Mutating a minibinder against ribosomal protein bS18

The target is the bacterial small ribosomal subunit protein bS18: MIKNCPFCQEKDLEINYQDTETLFRFTSGQAKIITPKRTGVCAKHQRQLAKAIKRARVMGLMPFIRK

The starting binder is: GLSEEVQERVEQLIINFILVYNEAEEEGEPFSPKEFEEYLDLILERLRQEGLSEKARRLVARSVRRILREHGGELSPEVMAEVREVVEEVKKAQ

Co-folded model of the target and the binder:
């Protein structure tokens, strides 16, 4: 069981692709999505987070993965 | 006419979509039809907010589908030329 998922603890929280300040907290210096093992994000919210980050990339709000 | 900023937005949104599409293909997790439409709808809504006509937005949608069908997710010089041509067609349709 993943403990203390940061998104599960907030009522009515929606992971919005426009909230890049929040999204950047879950990307590495190479702009990769940080694994849930390190962040504690549950499987449900990890899927939402990944979708939001990809949408932000399409919209030019967040960088693509750097090599 | 269509402002230079909006023209650049059209080009960038198409390029970014192609890049995300290509990454998904290369990772072995291609877009489902639903995911494809969700990304396309996101782009078209942004363009509507930027002032593109329905005719211009339909042109963008048709062009993106054609480019990906014919070239996949490869962002070649030929694809880049087609994207620039789409921008010119969008200006005329506006």
């Amino acid at each position: 069981m993943i403990k203390n998922c940061p998104f599960c603890q907030e009522k009515d929280l929606e992971i919005n692709y426009q909230d890049t300040e929040t999204l950047f907290r879950f990307t590495s210096g190479q702009a990769k999505i940080i694994t849930p093992k390190r962040t504690g994000v549950c499987a449900k919210h990890q899927r939402q987070l990944a979708k939001a980050i990809k949408r932000a990339r399409v919209m030019g709000l967040m960088p693509f993965i750097r090599k | 006419g269509l402002s230079e900023e909006v023209q650049e937005r059209v080009e960038q949104l198409i390029i970014n979509f192609i890049l995300v599409y290509n990454e998904a293909e290369e990772e072995g997790e291609p877009f489902s039809p639903k995911e494809f439409e969700e990304y396309l709808d996101l782009i078209l809504e942004r363009l509507r907010q930027e002032g593109l006509s329905e005719k211009a937005r339909r042109l963008v949608a048709r062009s993106v589908r054609r480019i990906l069908r014919e070239h996949g997710g490869e962002l070649s010089p030929e694809v880049m030329a087609e994207v620039r041509e789409v921008v010119e067609e969008v200006k005329k349709a506006q």

Nothing here is measured in an assay; every structure and every effect on binding is a model's prediction.

The binder's Y39, in helix 2, rests against the target's K54, R55 and V58. Is predicted binding impaired by Y39L?

Result: Not at all; it is greatly enhanced, and this mutant becomes the incumbent. L39 touches only R55, but in helix 1 the binder's V20 gains the target's K54 and R57, and E23 gains F64. The smaller side chain may let that helix settle closer.

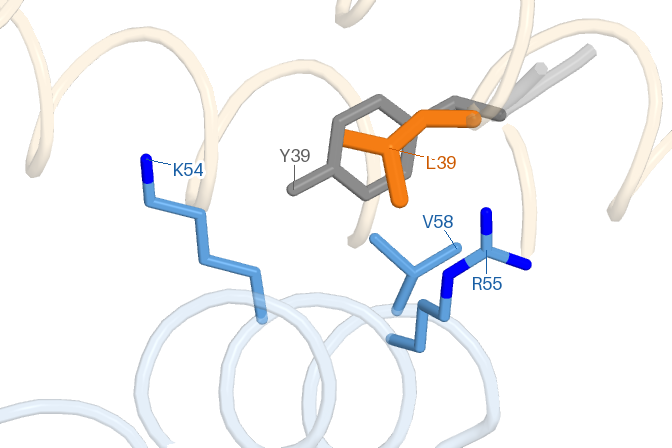
Y39L beside target K54, R55 and V58, with the old side chain gray, the new one orange and target residues blue. Dashes in these pictures mark polar contacts in a single prediction; only those that persist from model to model count as bonds in the text.

The binder's E27, in helix 1, just grazes the target's I65. Does E27R compromise predicted binding relative to the incumbent?

Result: Yes, it does. R27 finds no lasting partner, and although the binder's L39 picks up target K54, its E23 loses contact with F64 and a hydrogen bond to I65's backbone. A positive charge probably sits poorly near this basic target.

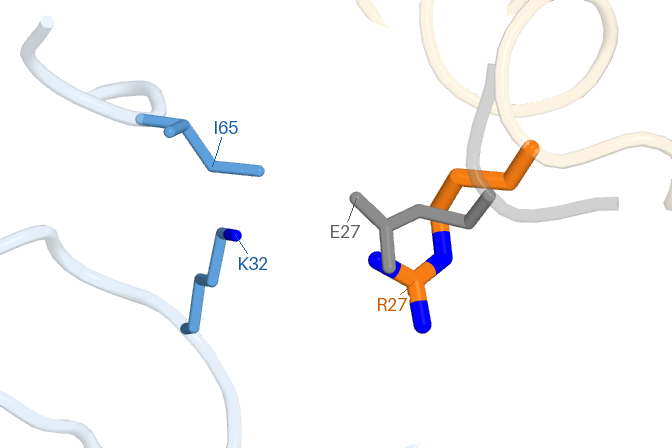
E27R with target K32 and I65.

E23, in binder helix 1, forms a salt bridge with the target's R57, lies against F64 and I65, and hydrogen-bonds to I65's backbone. Does E23M weaken or strengthen the modelled grip?

Result: It weakens it. M23 retains only the F64 contact. Methionine can cover a hydrophobic surface, but it cannot replace the carboxylate's polar interactions.

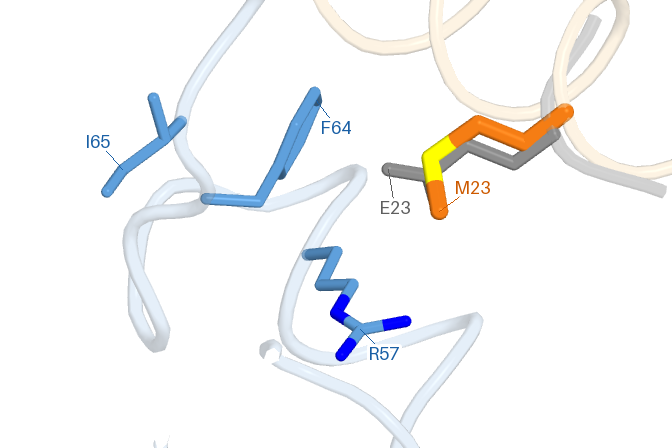
E23M with target R57, F64 and I65.

Back at the binder's E27, with its faint touch on target I65, what is the net effect of E27A?

Result: A net loss in predicted binding. A27 makes no persistent contact with the target. So little is lost that contacts hardly explain the outcome, but the negative charge may help at a distance.

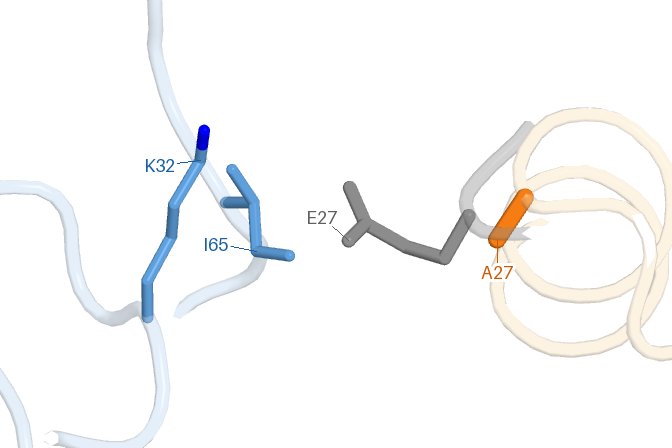
E27A with target K32 and I65.

N16, in binder helix 1, hydrogen-bonds to the backbone of the target's V58 and nestles against V58 and F64. Is predicted binding impaired by N16M?

Result: Yes, severely. The model can no longer place the binder with confidence, so there are no new contacts to read. Methionine is longer and cannot donate that hydrogen bond, and either difference could matter.

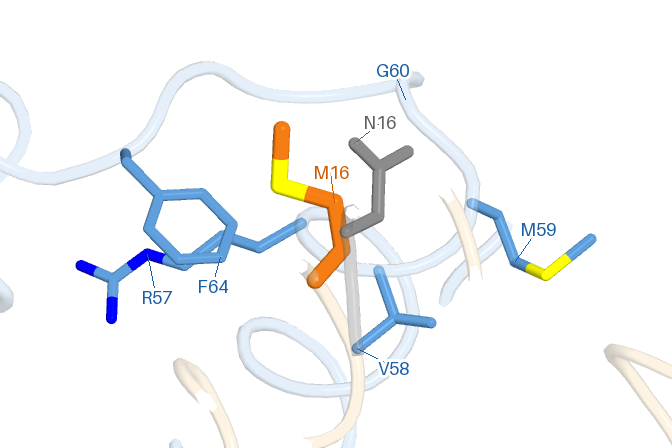
N16M with target R57, V58, M59, G60 and F64.

The binder's E11, in helix 1, has no regular contact with the target. Does E11K compromise predicted binding?

Result: No, it roughly matches the incumbent, which stays. K11 makes no stable contact either, so the charge reversal is probably too remote to matter.

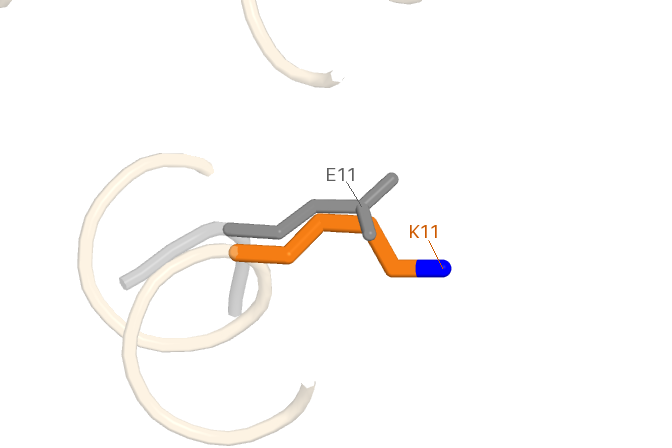
E11K, with no target residue near enough to draw.

The binder's E23 pairs with target R57 and also engages F64 and I65. Does E23R weaken or strengthen the computed grip?

Result: It weakens it. R23 puts a positive charge beside R57, likely turning attraction into repulsion. The binder's L39 gains target K54, but its E38 loses a salt bridge to K51. Both replacements at position 23 point to the value of the acid.

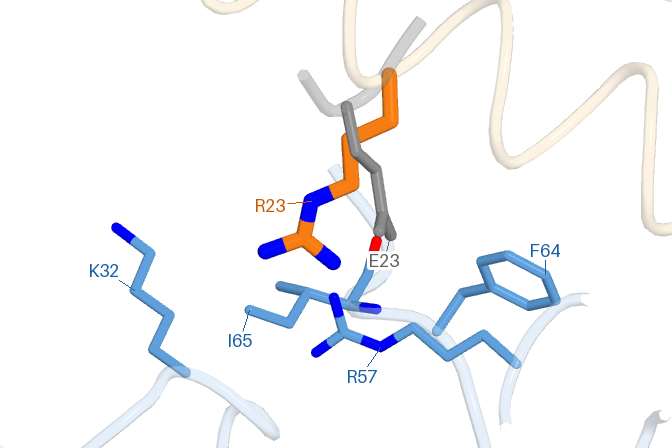
E23R with target K32, R57, F64 and I65.

L19, in binder helix 1, leans on the target's F64. What is the net effect of L19Q?

Result: A net gain in predicted binding, and Y39L/L19Q is the new incumbent. Q19 still leans on F64, so the contacts leave the gain unexplained. Perhaps glutamine covers the ring while offering a polar tip to water.

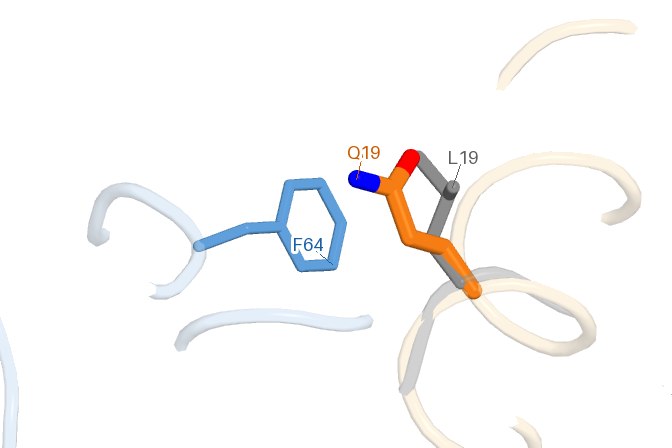
L19Q with target F64.

The binder's V20, in helix 1, sits among the target's K54, R57, V58 and F64. Is predicted binding impaired by V20Q?

Result: Yes, badly. Q20 keeps K54, V58 and F64 but loses R57. This enclosed spot probably suits a compact hydrophobic group better than a longer side chain whose amide needs hydrogen-bond partners.

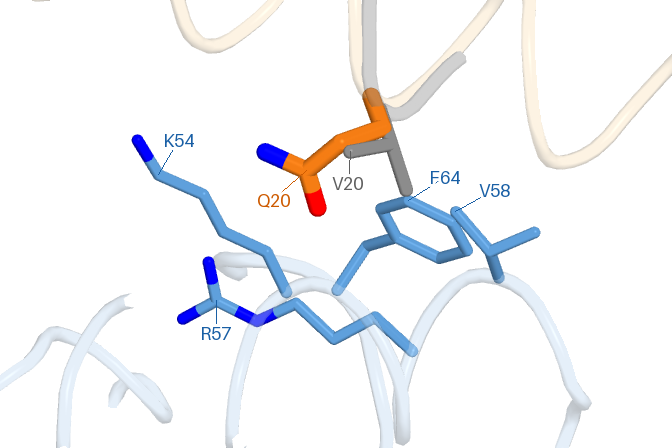
V20Q with target K54, R57, V58 and F64.

F31, in a binder loop, only brushes the target's K54. Does F31L compromise predicted binding relative to the incumbent?

Result: No, it is an improvement, and the incumbent becomes Y39L/L19Q/F31L. L31 makes fuller contact with K54. Leucine may fit along the lysine's hydrocarbon stem more easily than a rigid ring does.

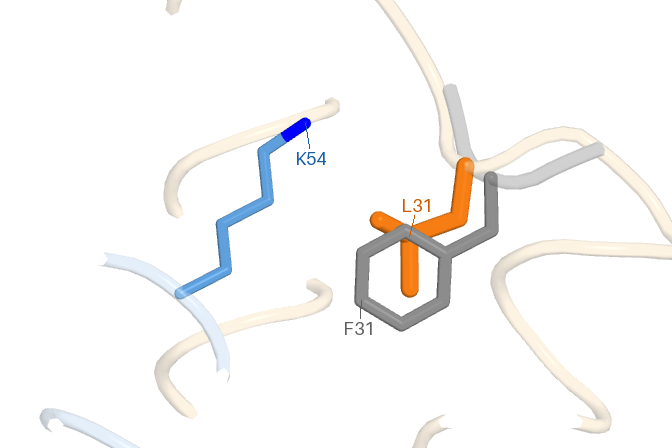
F31L with target K54.

The binder's V20 still lies between target K54, R57, V58 and F64. Does V20K weaken or strengthen the modelled grip?

Result: It weakens it greatly, leaving no reliable docked arrangement. Like glutamine, lysine is probably too long and polar here, and it would also bring positive charge close to K54 and R57.

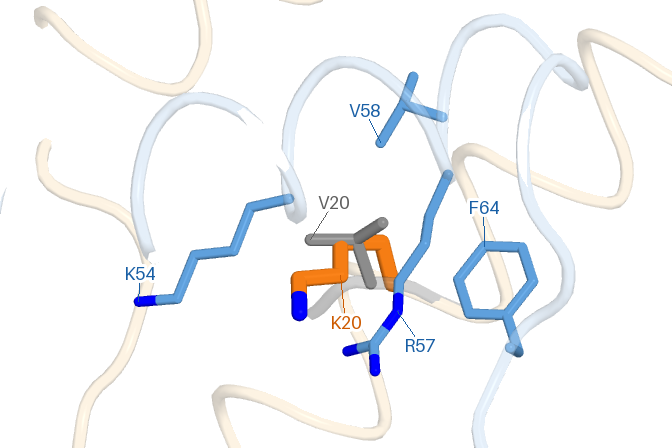
V20K with target K54, R57, V58 and F64.

R46, in binder helix 2, lies against the target's M59. What is the net effect of R46F?

Result: Essentially none on predicted binding, and the incumbent keeps its arginine. F46 touches M59 too. Either an arginine's stem or an aromatic ring seems able to supply the surface this methionine needs.

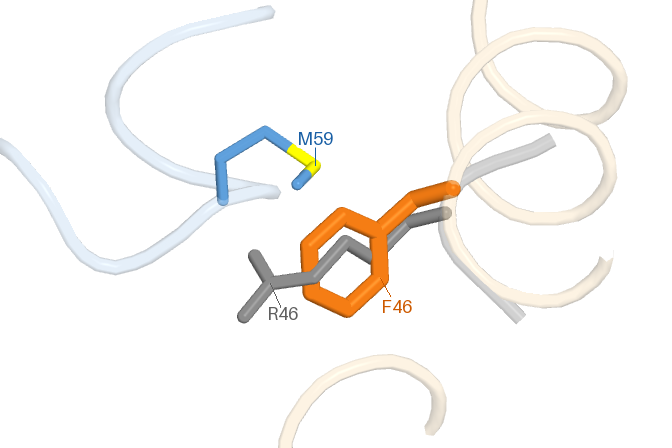
R46F with target M59.

The binder's L13, in helix 1, also contacts the target's M59. Is predicted binding impaired by L13V?

Result: Yes, it is. V13 loses M59 and only skims V58. Valine is likely too short to bridge the gap, and its branching near the backbone is less favorable in a helix.

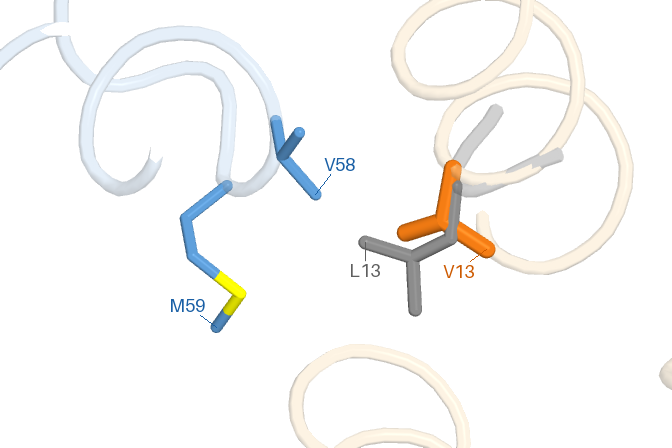
L13V with target V58 and M59.

In the current incumbent, the binder's E27 forms a salt bridge with the target's K32. Does E27K compromise predicted binding?

Result: Yes, heavily. K27 holds no steady contact, and the binder's E23 loses both its packing and its backbone hydrogen bond with target I65. Repulsion from K32 may push this end of the helix away. Arginine, alanine and lysine all fare worse than glutamate, which suggests that the negative charge matters.

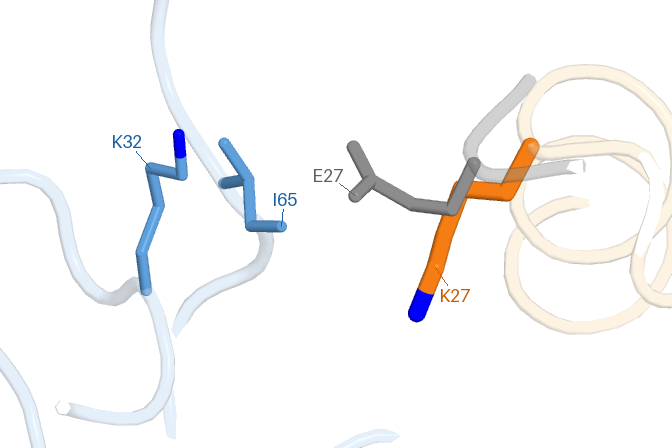
E27K with target K32 and I65.

E35, in binder helix 2, makes a salt bridge with the target's K54. Does E35Y weaken or strengthen the computed grip?

Result: It weakens it. Y35 lies against K51 and K54 and hydrogen-bonds to K51's backbone, but the bridge to K54 is gone, as is the one from binder E38 to target K51. The new contacts apparently do not repay the lost charge pairing.

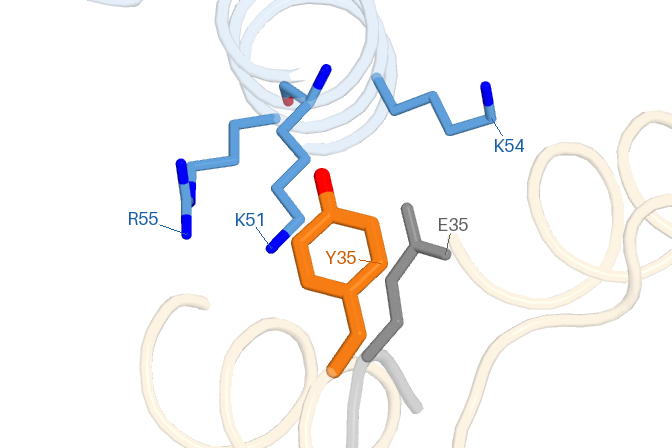
E35Y with target K51, K54 and R55.

The binder's N16 still touches target V58 and F64 and hydrogen-bonds to V58's backbone. What is the net effect of N16D?

Result: A large net loss in predicted binding, with no trustworthy placement of the binder. Aspartate is about asparagine's size, but it lacks the amide NH2 that presumably donates to the backbone carbonyl. Even a basic target does not welcome an acid everywhere.

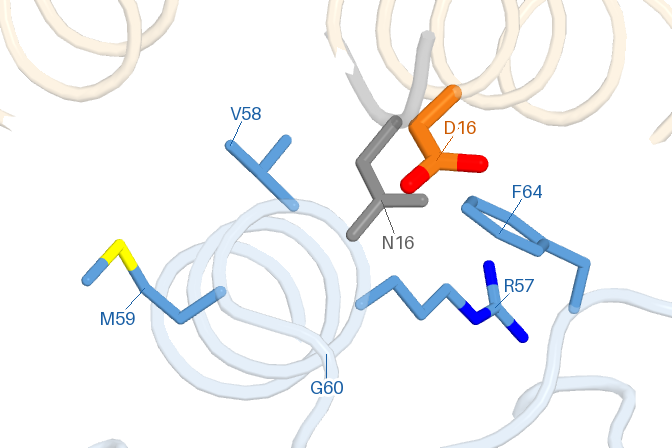
N16D with target R57, V58, M59, G60 and F64.

N16Q lengthens that same binder side chain, which meets target V58 and F64, by one carbon. Is predicted binding impaired?

Result: Yes, though less than with methionine or aspartate. Q16 preserves the hydrogen bond and both contacts, while the binder's V20 loses target K54. The amide seems to be the key feature, and its extra reach may nudge the helix out of place.

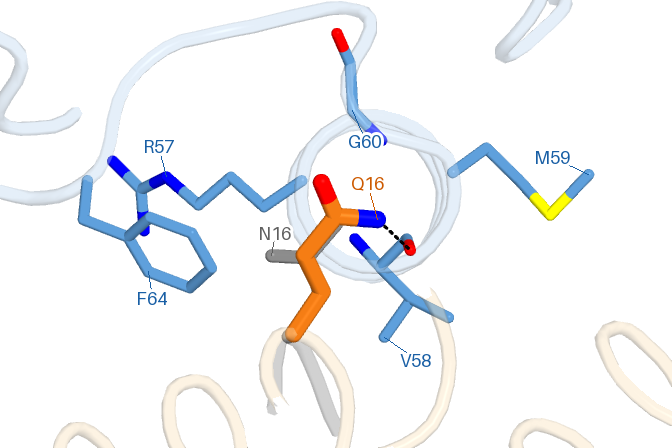
N16Q with target R57, V58, M59, G60 and F64.

The best design overall is Y39L/L19Q/F31L, which has a confidently modelled interface and is predicted to bind far better than the starting binder. Its sequence is: GLSEEVQERVEQLIINFIQVYNEAEEEGEPLSPKEFEELLDLILERLRQEGLSEKARRLVARSVRRILREHGGELSPEVMAEVREVVEEVKKAQ

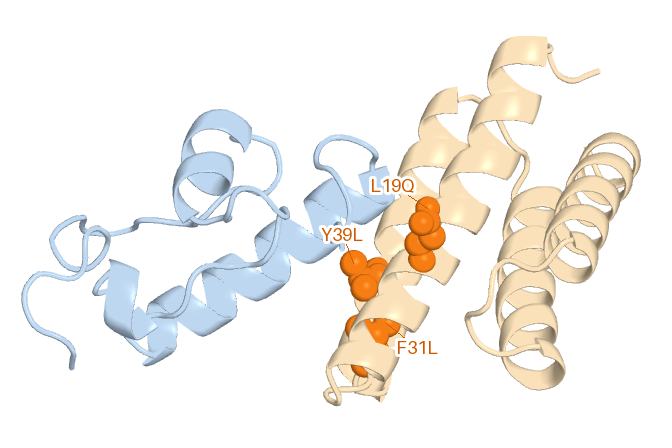
The final complex, with the target pale blue, the binder pale orange and the side chains that differ from the start as orange spheres.

The predictions favor a binder that fits closely around the target's V58, M59 and F64. Binder position 16 wants asparagine, for its hydrogen bond to V58's backbone, and position 20 wants a compact hydrophobe such as valine. Leucine at 13 reaches target M59, as does the untested L42, while position 46 accepts arginine or phenylalanine. Leucine is preferred to the original aromatics at 31 and 39, against target K54 and R55, and glutamine to leucine at 19, beside F64.

Around that core, the predictions favor acids facing the target's basic residues: binder E23 with R57, E27 with K32, E35 with K54, and the untested E38 with K51 and R55. They argue against removing or reversing the charges at 23 and 27, trading E35 for tyrosine, shortening L13, putting long polar side chains at 20, or changing the length or chemistry of N16.